# An antibody Fv on the C-terminal face of a nucleotidyltransferase

The surface this antibody covers is built around the last helix of a bacterial nucleotidyltransferase family protein. A short strand and a stretch near the N-terminus lie alongside, and a charged tail trails from the helix's end. All structures and binding changes here come from a computer model's assessment of predicted interfaces, not from measurement.

Target: MRYLFIGKSGAILLGFPDTTQDADLFVEKDAANARALVHALRSLGFRLTGTEAEEIERGKDFVQLRNGPFDLDLVFAPDGIERFEDAWRRRVMVEGFPVCHLDDIIASKEAARRAKDLESLPRLRAFRDYWRSHRREP

Starting Fv: VH: EVQLQQSGAELVRPGASVKLSCTTSGFSLTDSFIHWVKQRPEQGLEWIGRLDPEDGETKYDPKFQGKATITVDTSSNTAYLHLSSLTSEDTAVYYCDGERLYGFMDYWGPGTSVTVSS VL: DIVMTQSPSSLTVTTGEKVTMTCKSSQSLLHKELKVNVLTWYQQKPGQSPKLLIYWAVLRKSGVPDRFTGSGSGTDFTLSISGVQAEDLAVYYCQNYYVEPLTFGAGTKLELK

Structure prediction before any mutation:
């Protein structure tokens, strides 16, 4: 089963100074992968409806799950990332968890342009800039 | 599993030079800074400098300019600290530390003891 | 360069006590765009390498016990240990992580009596 932490939860795993109780997963759109995911979610305590399981199995672009031990967003086709395999090659492993590269997290939020994404982008860009340039003499 | 391994203890004479190594495993140097930190006996920590393996850029604390040179061999996942013109002030433990994930010095090597003795 | 001043230089306490130590920077460590203070705390036990405890002044590194708390802002920072345990015997360092050179404080030595 292949997936990547993305969104705010992904950024926090990379060290971004924020908190969340939600998780955001970029999931490879593949029938066997999706069926493995449904099985895993049920074993974790998610009470998936028949509709939710079907949506996951066909790789619906975005599925929100609010009926388990934590809130979970599944994204099969995030804006701003052309192919899962490209994000997979750029992934960062954090304590055994696969996470999207920060550039991919930022690109997906830039492309989505939802209100919550626009609110978080300035700090995410500052986080990227801090690591790459800011610690150098101003 | 992330690990940093450092070269063995050095006993050297004043005026000599020494080259310390730090080999990483479990992460790539292309997305991690390597920092070097000095600790004299019963003294605090001093940041020497860091190397960005992505572009090879180095930065040093001004008091180590001319004393320390940081290099890397990415093919062997090994960073080096070269110390020149050694004096008794250079007697210390030298740590390498990996900064991963846009963050912080969080994977420390075991340190290399350098003793400068006449 | 940012000068980091830690106090006290040493503490002697009994297990179960609460301890507080301070770190003061010569310049603000507040990153205005990130809205966080860019300061780290390390623990160095005798004969060991330093270990990251706290980053962004207030966030515990994974695996660090809840008894360790970082606080403060701007130029004044505090590390507190609630209910000190025997394994907390160490020297504690703060570090400017805001701008290079990434200077350390001189440390606070925690001893148990």
């Amino acid at each position: 089963m292949r997936y990547l932490f993305i969104g705010k939860s992904g950024a926090i795993l990379l060290g971004f100074p924020d908190t969340t109780q939600d998780a955001d997963l970029f999931v490879e759109k593949d029938a066997a992968n999706a069926r493995a995911l449904v099985h895993a979610l049920r074993s974790l305590g998610f009470r998936l409806t028949g509709t939710e399981a079907e949506e996951i199995e066909r790789g619906k672009d975005f599925v929100q799950l609010r009926n388990g031990p934590f809130d979970l967003d599944l994204v099969f086709a995030p804006d701003g990332i052309e192919r899962f395999e490209d994000a997979w090659r750029r992934r960062v492993m954090v304590e055994g968890f696969p996470v999207c590269h920060l550039d991919d997290i930022i690109a997906s939020k830039e492309a989505a342009r939802r209100a919550k994404d626009l609110e978080s982008l300035p700090r995410l860009r500052a986080f990227r800039d801090y690591w790459r340039s800011h610690r150098r003499e101003p | 599993e992330v690990q940093l391994q450092q070269s063995g203890a050095e006993l050297v004479r004043p005026g000599a030079s020494v080259k310390l190594s730090c080999t990483t495993s479990g992460f790539s140097l292309t997305d991690s800074f390597i920092h070097w930190v000095k600790q004299r006996p019963e003294q605090g920590l001093e940041w020497i400098g860091r190397l960005d393996p992505e572009d090879g850029e180095t930065k040093y604390d001004p008091k180590f300019q001319g004393k320390a040179t940081i290099t890397v061999d990415t093919s062997s996942n090994t960073a080096y600290l070269h110390l020149s013109s050694l004096t008794s002030e250079d007697t210390a433990v030298y740590y390498c530390d990996g900064e991963r994930l846009y963050g912080f010095m969080d994977y420390w090597g075991p340190g290399t003891s350098v003793t400068v003795s006449s | 360069d940012i000068v980091m001043t830690q106090s006290p230089s040493s503490l002697t306490v009994t297990t179960g006590e609460k301890v507080t130590m301070t770190c003061k920077s010569s310049q603000s460590l507040l990153h205005k765009e990130l809205k966080v203070n860019v300061l780290t705390w390390y623990q160095q036990k005798p004969g060991q390498s330093p270990k990251l405890l706290i980053y962004w002044a207030v966030l515990r590194k994974s695996g660090v016990p809840d008894r360790f708390t970082g606080s403060g802002s701007g130029t004044d920072f505090t590390l507190s240990i609630s209910g000190v345990q025997a394994e907390d015997l160490a020297v504690y360092y703060c570090q400017n992580y805001y701008v290079e050179p990434l200077t350390f404080g001189a440390g606070t030595k925690l001893e148990l009596k």

Numbering is sequential along each chain. Antibody residues are marked VH or VL, and unmarked residues belong to the target. Each candidate is built from, and compared with, the best design so far, called the reference.

## The VL loops beside Tyr130

The first candidate combines VL p.Glu33Lys in CDR-L1 with VL p.Tyr97Asn in CDR-L3, and predicted binding is improved. VL Tyr97 lies against Arg135 and hydrogen-bonds to Tyr130 through its backbone. Asparagine keeps that bond and adds another to Tyr130, suggesting that a compact polar group suits the spot. VL position 33 only grazes Arg123 and Ala126 with either charge. Neither replacement can be credited alone, and both enter the reference.

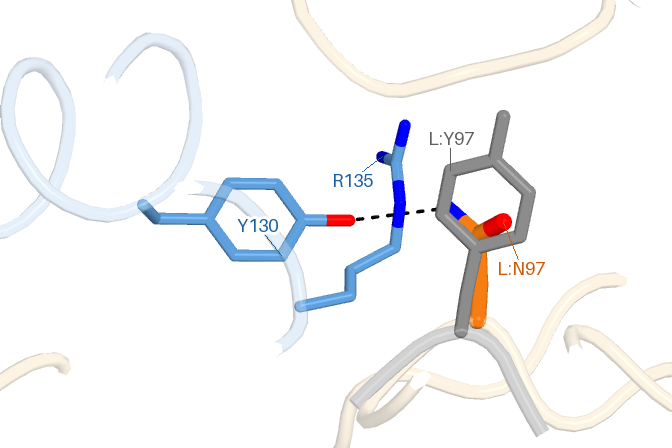
VL p.Tyr97Asn near Tyr130 and Arg135, with the old side chain gray, the new one orange and target residues blue. Only one of the repeated predictions is pictured each time, with dashes for its possible hydrogen bonds; a bond that most other predictions lack is treated as absent in the text.

## The VH loops around Trp131 and His134

With VH p.His35Asp and VH p.Leu101Met, predicted affinity decreases sharply. The CDR-H1 aspartate loses histidine's faint contact with Arg135, while in CDR-H3 methionine rests on Trp131 where leucine met Gly15. VH Tyr102 comes away from Leu14 and Phe127, and the salt bridge from VH Glu57 to Arg136 disappears. An unpaired charge at the usually sheltered VH position 35 may add to the cost.

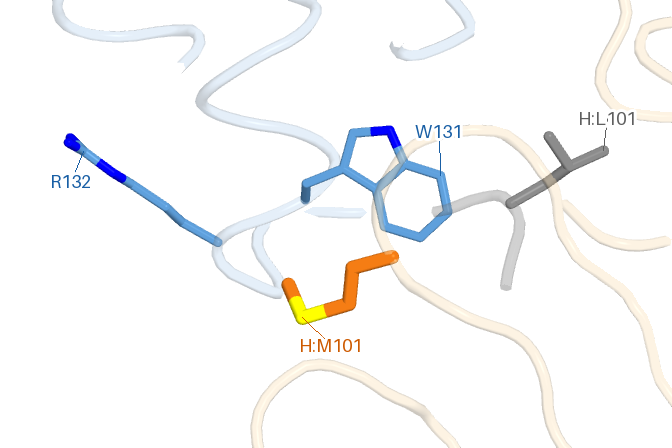
VH p.Leu101Met beside Trp131 and Arg132, with the old binder overlaid on the new pose.

A candidate carrying VH p.Asp55Asn, VH p.Leu101Lys and VH p.Gly103Val scores above the reference. Glycine offered backbone hydrogen bonds to Tyr130 and Arg135, whereas valine nestles against Leu14 and Val92, a natural home for a nonpolar side chain. Lysine leaves Gly15 and just brushes Trp131, and VH position 55 makes no lasting contact in either form. The valine is a plausible but unisolated source of the gain. All three are carried forward.

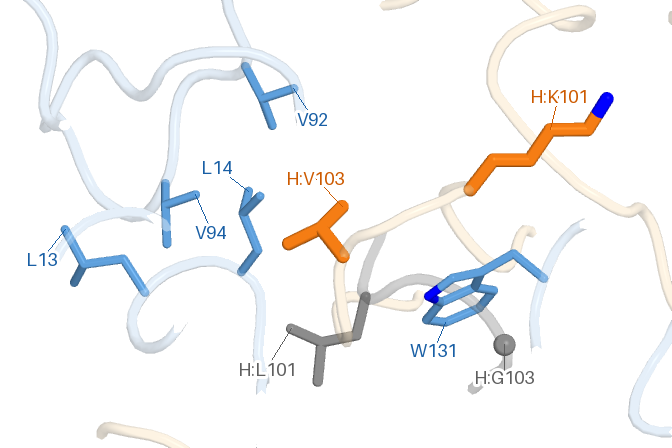
VH p.Gly103Val and VH p.Leu101Lys near Leu13, Leu14, Val92, Val94 and Trp131, with the old binder overlaid on the new pose.

Pairing VH p.Arg50Ile with VH p.Arg100Asn reduces predicted binding. Isoleucine touches His134 as arginine did, and VH position 100 stays peripheral. The losses fall on neighbours: VH Phe33 leaves Trp131, VH Asp52 leaves His134 and VH Tyr102 leaves Leu102. The arginines may help position the surrounding loops.

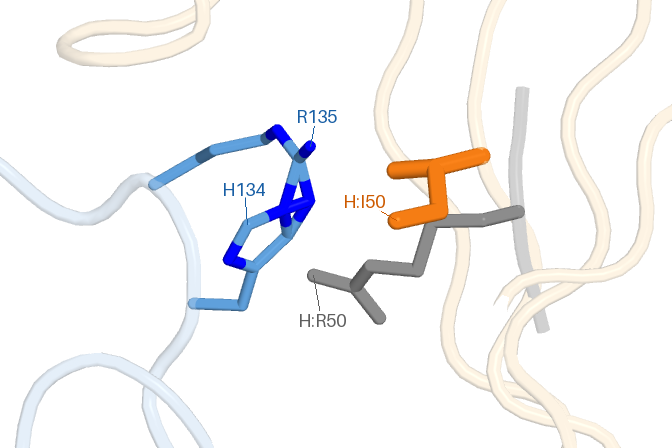
VH p.Arg50Ile next to His134 and Arg135.

## The pocket around VH position 102

VH p.Tyr102Asp with VL p.Glu100Asp scores far below the reference. The tyrosine sits among His101, Leu102, Arg128, Trp131 and Arg132, and hydrogen-bonds to the last. Aspartate keeps His101 and forms a salt bridge with Arg132, but gives up the rest, while VH Phe104 slips off Gly15 and Phe127. VL position 100 remains marginal. An ion pair seems a poor substitute for the ring's broad contact.

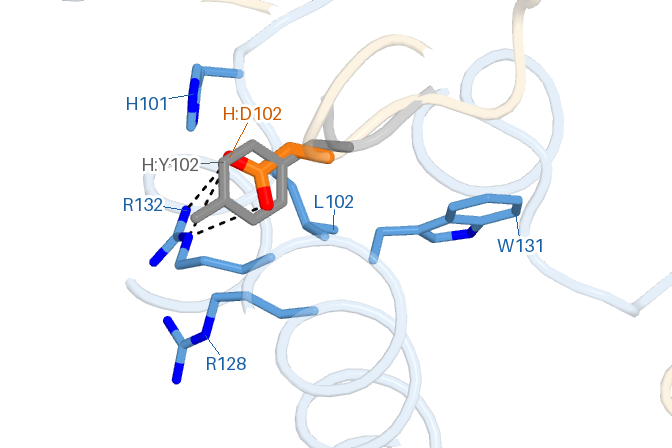
VH p.Tyr102Asp among His101, Leu102, Arg128, Trp131 and Arg132.

Next come VH p.Tyr102Arg and VL p.Leu34Ile, and predicted binding is greatly reduced. The model cannot place this candidate reliably, so its contacts are unknown. Arginine would bring positive charge toward Arg128 and Arg132. The second replacement alters a CDR-L1 leucine that touches Pro17, Ala126 and Phe127 and makes a backbone hydrogen bond to Arg123.

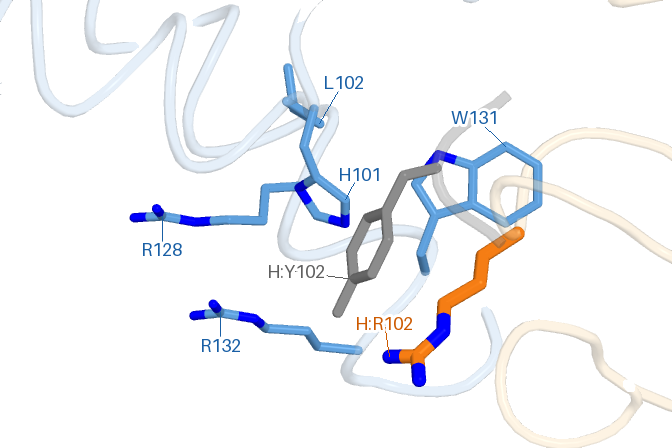
VH p.Tyr102Arg overlaid on the reference pose, with His101, Leu102, Arg128, Trp131 and Arg132.

When VH p.Tyr102Arg is joined by VL p.Leu34Phe instead, predicted affinity again decreases steeply. There is still no trustworthy binding geometry. The shared arginine is the obvious suspect, although both candidates also remove VL Leu34.

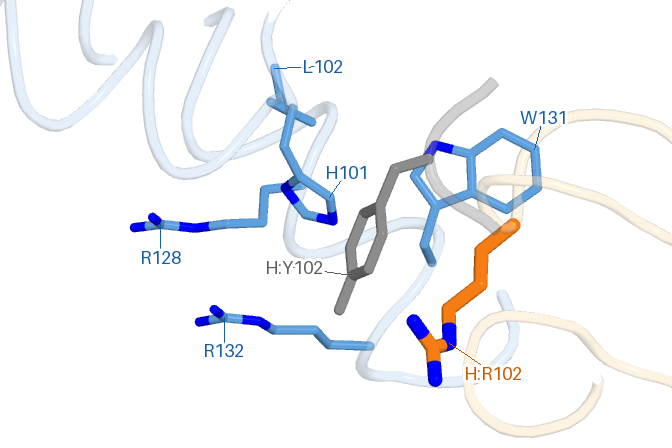
VH p.Tyr102Arg from this candidate, placed on the reference pose amid His101, Leu102, Arg128, Trp131 and Arg132.

The combination of VH p.Tyr102Gly and the framework replacement VL p.Tyr55Leu scores well below the reference. Glycine has no side chain to fill the pocket, and VL Leu55 scarcely reaches Gly15, which tyrosine covered. VH Phe104 also loses Gly15, Phe127 and Tyr130. Together, these candidates suggest that the pocket favors a large, uncharged ring.

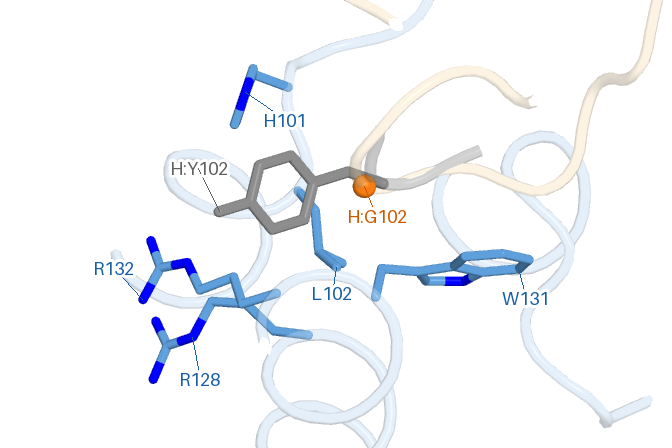
VH p.Tyr102Gly with His101, Leu102, Arg128, Trp131 and Arg132.

## The helix face and the tail

Predicted binding is essentially unchanged by VH p.Glu57Leu and VH p.Phe104Leu. The CDR-H2 glutamate's hydrogen bond to His134 goes. VH Leu104 keeps the backbone-to-backbone bond with Leu14 and the contacts with Gly15 and Trp131, but gives up Phe127 and Tyr130. New Trp131 contacts from VH Arg100 and VH Lys101 may compensate. A ring appears optional at VH position 104, but the reference stays as it is.

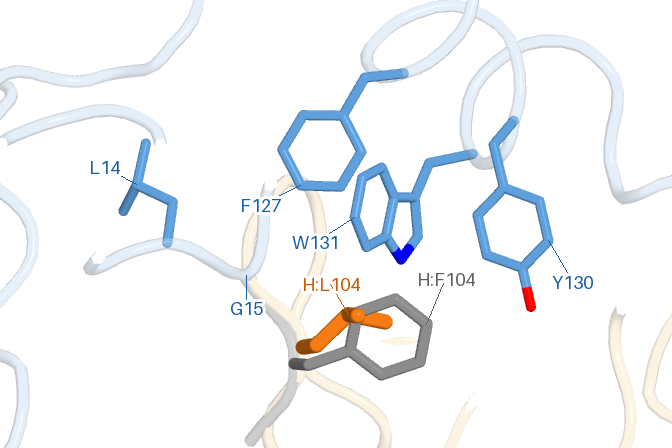
VH p.Phe104Leu near Leu14, Gly15, Phe127, Tyr130 and Trp131.

With VL p.Leu34Val and VL p.Asn97His, predicted affinity decreases. The shorter valine meets Ala126 and Tyr130 but loses Pro17, Phe127 and the backbone bond to Arg123. In the current reference, VL Asn97 hydrogen-bonds to both Arg135 and Tyr130, and histidine retains only Arg135. Either loss could loosen the hold on the helix.

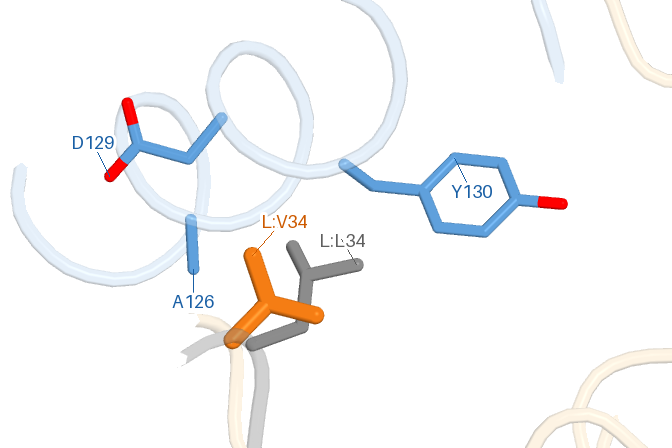
VL p.Leu34Val beside Ala126, Asp129 and Tyr130, with the old binder overlaid on the new pose.

VH p.Arg50Thr, VH p.Lys101Ile and VL p.His31Asn together cause a large drop in predicted binding. Threonine no longer reaches His134, isoleucine gains contact with Trp131, and VL position 31 stays at the fringe. Elsewhere, VL Leu34 loses its bond to Arg123 and VL Trp56 its bond to the Gly15 backbone. A new salt bridge from VL Lys33 to Asp129 apparently cannot offset these scattered losses.

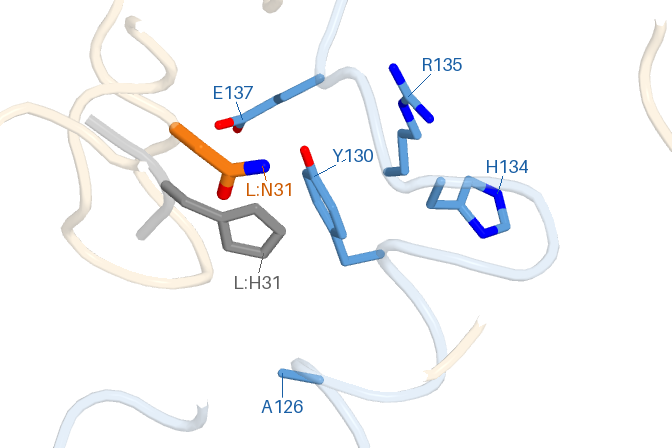
VL p.His31Asn near Ala126, Tyr130, His134, Arg135 and Glu137.

The candidate with VH p.Glu99Ser, VL p.Lys33Asp and VL p.Val99Trp scores far below the reference. Serine forfeits glutamate's salt bridge with Arg135 and most of its contact with Trp131. Tryptophan reaches Arg136, where valine only skimmed Arg135. VL Asp33 no longer approaches Glu137, and VL Lys32 and VL Tyr98 lose their hydrogen bonds to it. A poorer charge match with the tail is a reasonable explanation.

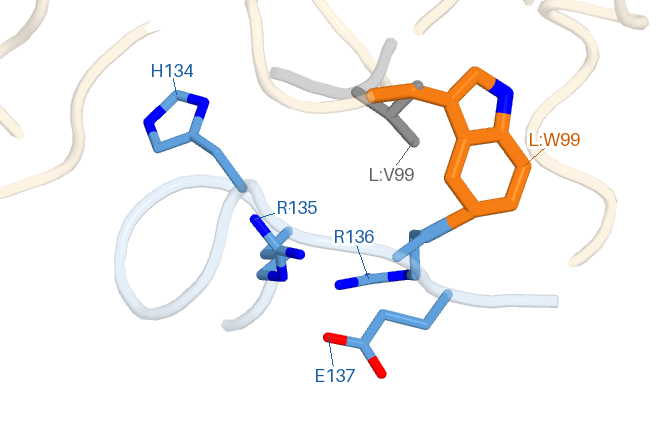
VL p.Val99Trp alongside His134, Arg135, Arg136 and Glu137.

For VH p.Arg100Leu with VH p.Phe104Met, predicted affinity increases. Methionine preserves the backbone bond to Leu14 and the contacts with Gly15, Phe127 and Trp131, losing only Tyr130. Leucine, like arginine, hardly meets the target, and VH Asp52 gains a hydrogen bond to His134. A flexible nonpolar side chain or reduced positive charge may help, but the contacts do not clearly explain the gain. Both replacements join the reference.

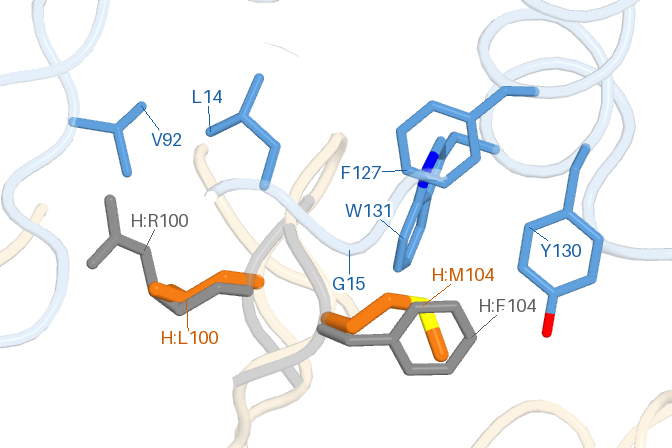
VH p.Phe104Met and VH p.Arg100Leu with Leu14, Gly15, Val92, Phe127, Tyr130 and Trp131.

## CDR-L1 against Arg123 and Phe127

VH p.Met105Leu with VL p.Leu34Ile scores below this reference. Leucine covers Val94 just as methionine does. Isoleucine keeps Ala126 and Tyr130 but, like valine earlier, lacks Phe127 and the backbone bond to Arg123. Branching close to the backbone may keep the loop from settling against the helix.

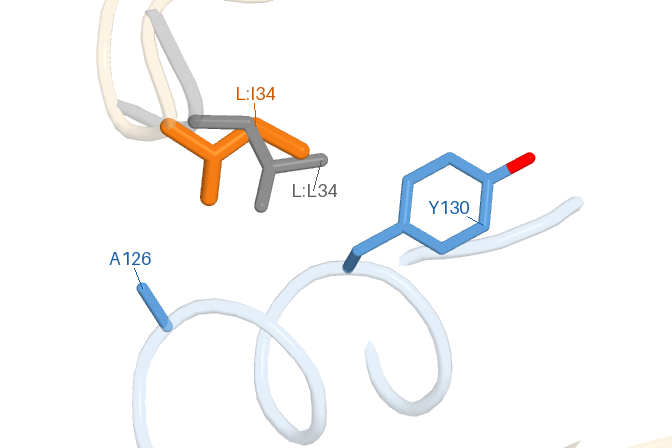
VL p.Leu34Ile by Ala126 and Tyr130, with the old binder overlaid on the new pose.

Predicted binding is strongly reduced by VH p.Glu57Asp, VL p.Leu34Ile and VL p.Leu59Ile. VL Ile34 shows the same losses as before. The shorter aspartate misses glutamate's hydrogen bond to His134 and salt bridge with Arg136, and VH Tyr102 loses its bond to Arg132. Closer contact between VL Ile59 and Pro17 seems too little in return.

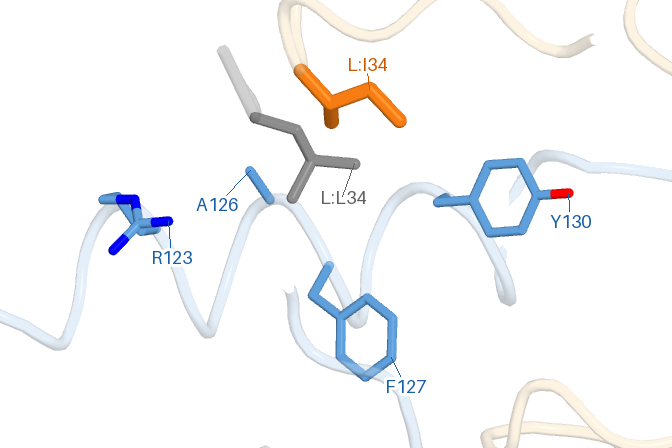
VL p.Leu34Ile with Arg123, Ala126, Phe127 and Tyr130.

When VH p.Glu57Asp and VL p.Leu34Ile are accompanied by VL p.Tyr98Leu, predicted affinity decreases. VH Asp57 is out of contact, VL Ile34 again lacks Arg123 and Phe127, and VL Leu98 loses tyrosine's contact with Pro138. The binder shifts, allowing VH Glu54 to pair with Arg136 and VH Glu99 to bond to His134, which may cushion the loss.

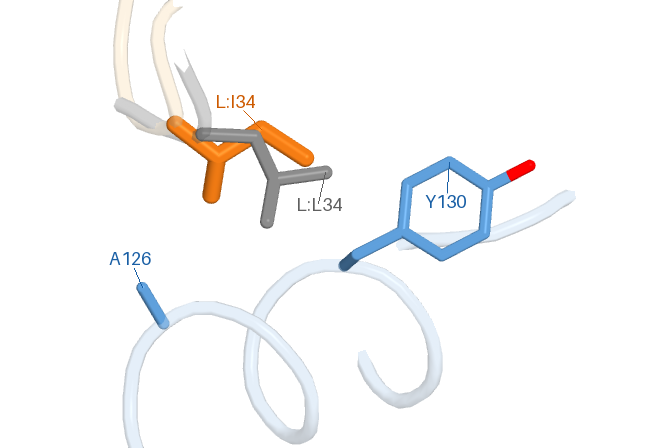
VL p.Leu34Ile near Ala126 and Tyr130, with the old binder overlaid on the new pose.

A candidate with VL p.Leu34Phe, VL p.Val36Gly and VL p.Leu102Pro scores below the reference. Phenylalanine retains leucine's contacts, including the Arg123 backbone bond, and adds packing against Pro17 and Arg123. Glycine, however, loses most of valine's contact with Pro17, proline abandons Arg135, and VH Met104 leaves Phe127. These losses may be responsible, so phenylalanine's own effect remains open.

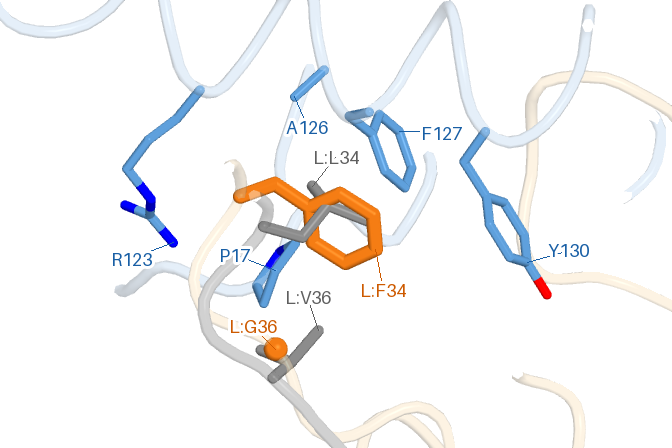
VL p.Leu34Phe and VL p.Val36Gly among Pro17, Arg123, Ala126, Phe127 and Tyr130.

## The whole interface

The best design carries VH p.Asp55Asn, p.Arg100Leu, p.Leu101Lys, p.Gly103Val and p.Phe104Met, along with VL p.Glu33Lys and p.Tyr97Asn. It scores far above the starting Fv, and its interface is predicted with confidence.

Final Fv: VH: EVQLQQSGAELVRPGASVKLSCTTSGFSLTDSFIHWVKQRPEQGLEWIGRLDPENGETKYDPKFQGKATITVDTSSNTAYLHLSSLTSEDTAVYYCDGELKYVMMDYWGPGTSVTVSS VL: DIVMTQSPSSLTVTTGEKVTMTCKSSQSLLHKKLKVNVLTWYQQKPGQSPKLLIYWAVLRKSGVPDRFTGSGSGTDFTLSISGVQAEDLAVYYCQNNYVEPLTFGAGTKLELK

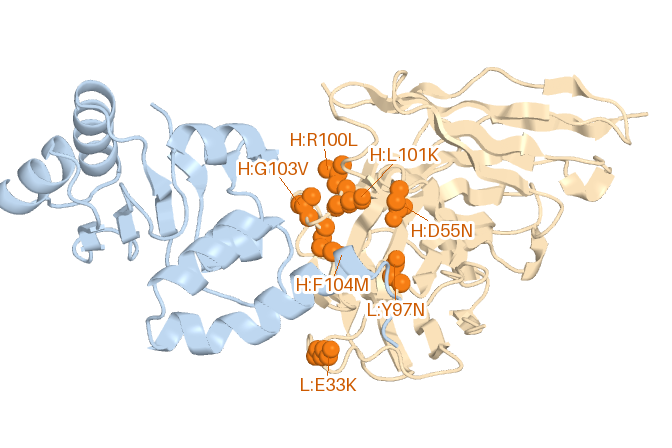
The final complex, with the target pale blue, the binder pale orange and side chains that differ from the start as orange spheres.

Because every candidate changes several residues, the preferences of single positions are inferences. In CDR-H3, the predictions favor VH Tyr102 between His101, Trp131 and Arg132, followed by a nonpolar run: VH Val103 against Leu14 and Val92, VH Met104 against Gly15, Phe127 and Trp131, and VH Met105 against Val94. On the VL side, they favor Leu34 bonded through its backbone to Arg123, with VL Val36 and VL Trp56 covering Pro17.

At the tail, the predictions favor polar partners: VH Glu99 and VL Asn97 for Arg135, and VH Arg50, VH Asp52 and VH Glu57 around His134, though the last can be lost without a net penalty in one pairing. They argue against charged or tiny residues at VH position 102, valine or isoleucine at VL position 34, shorter side chains at VH position 50, and removing the acid that meets Arg135.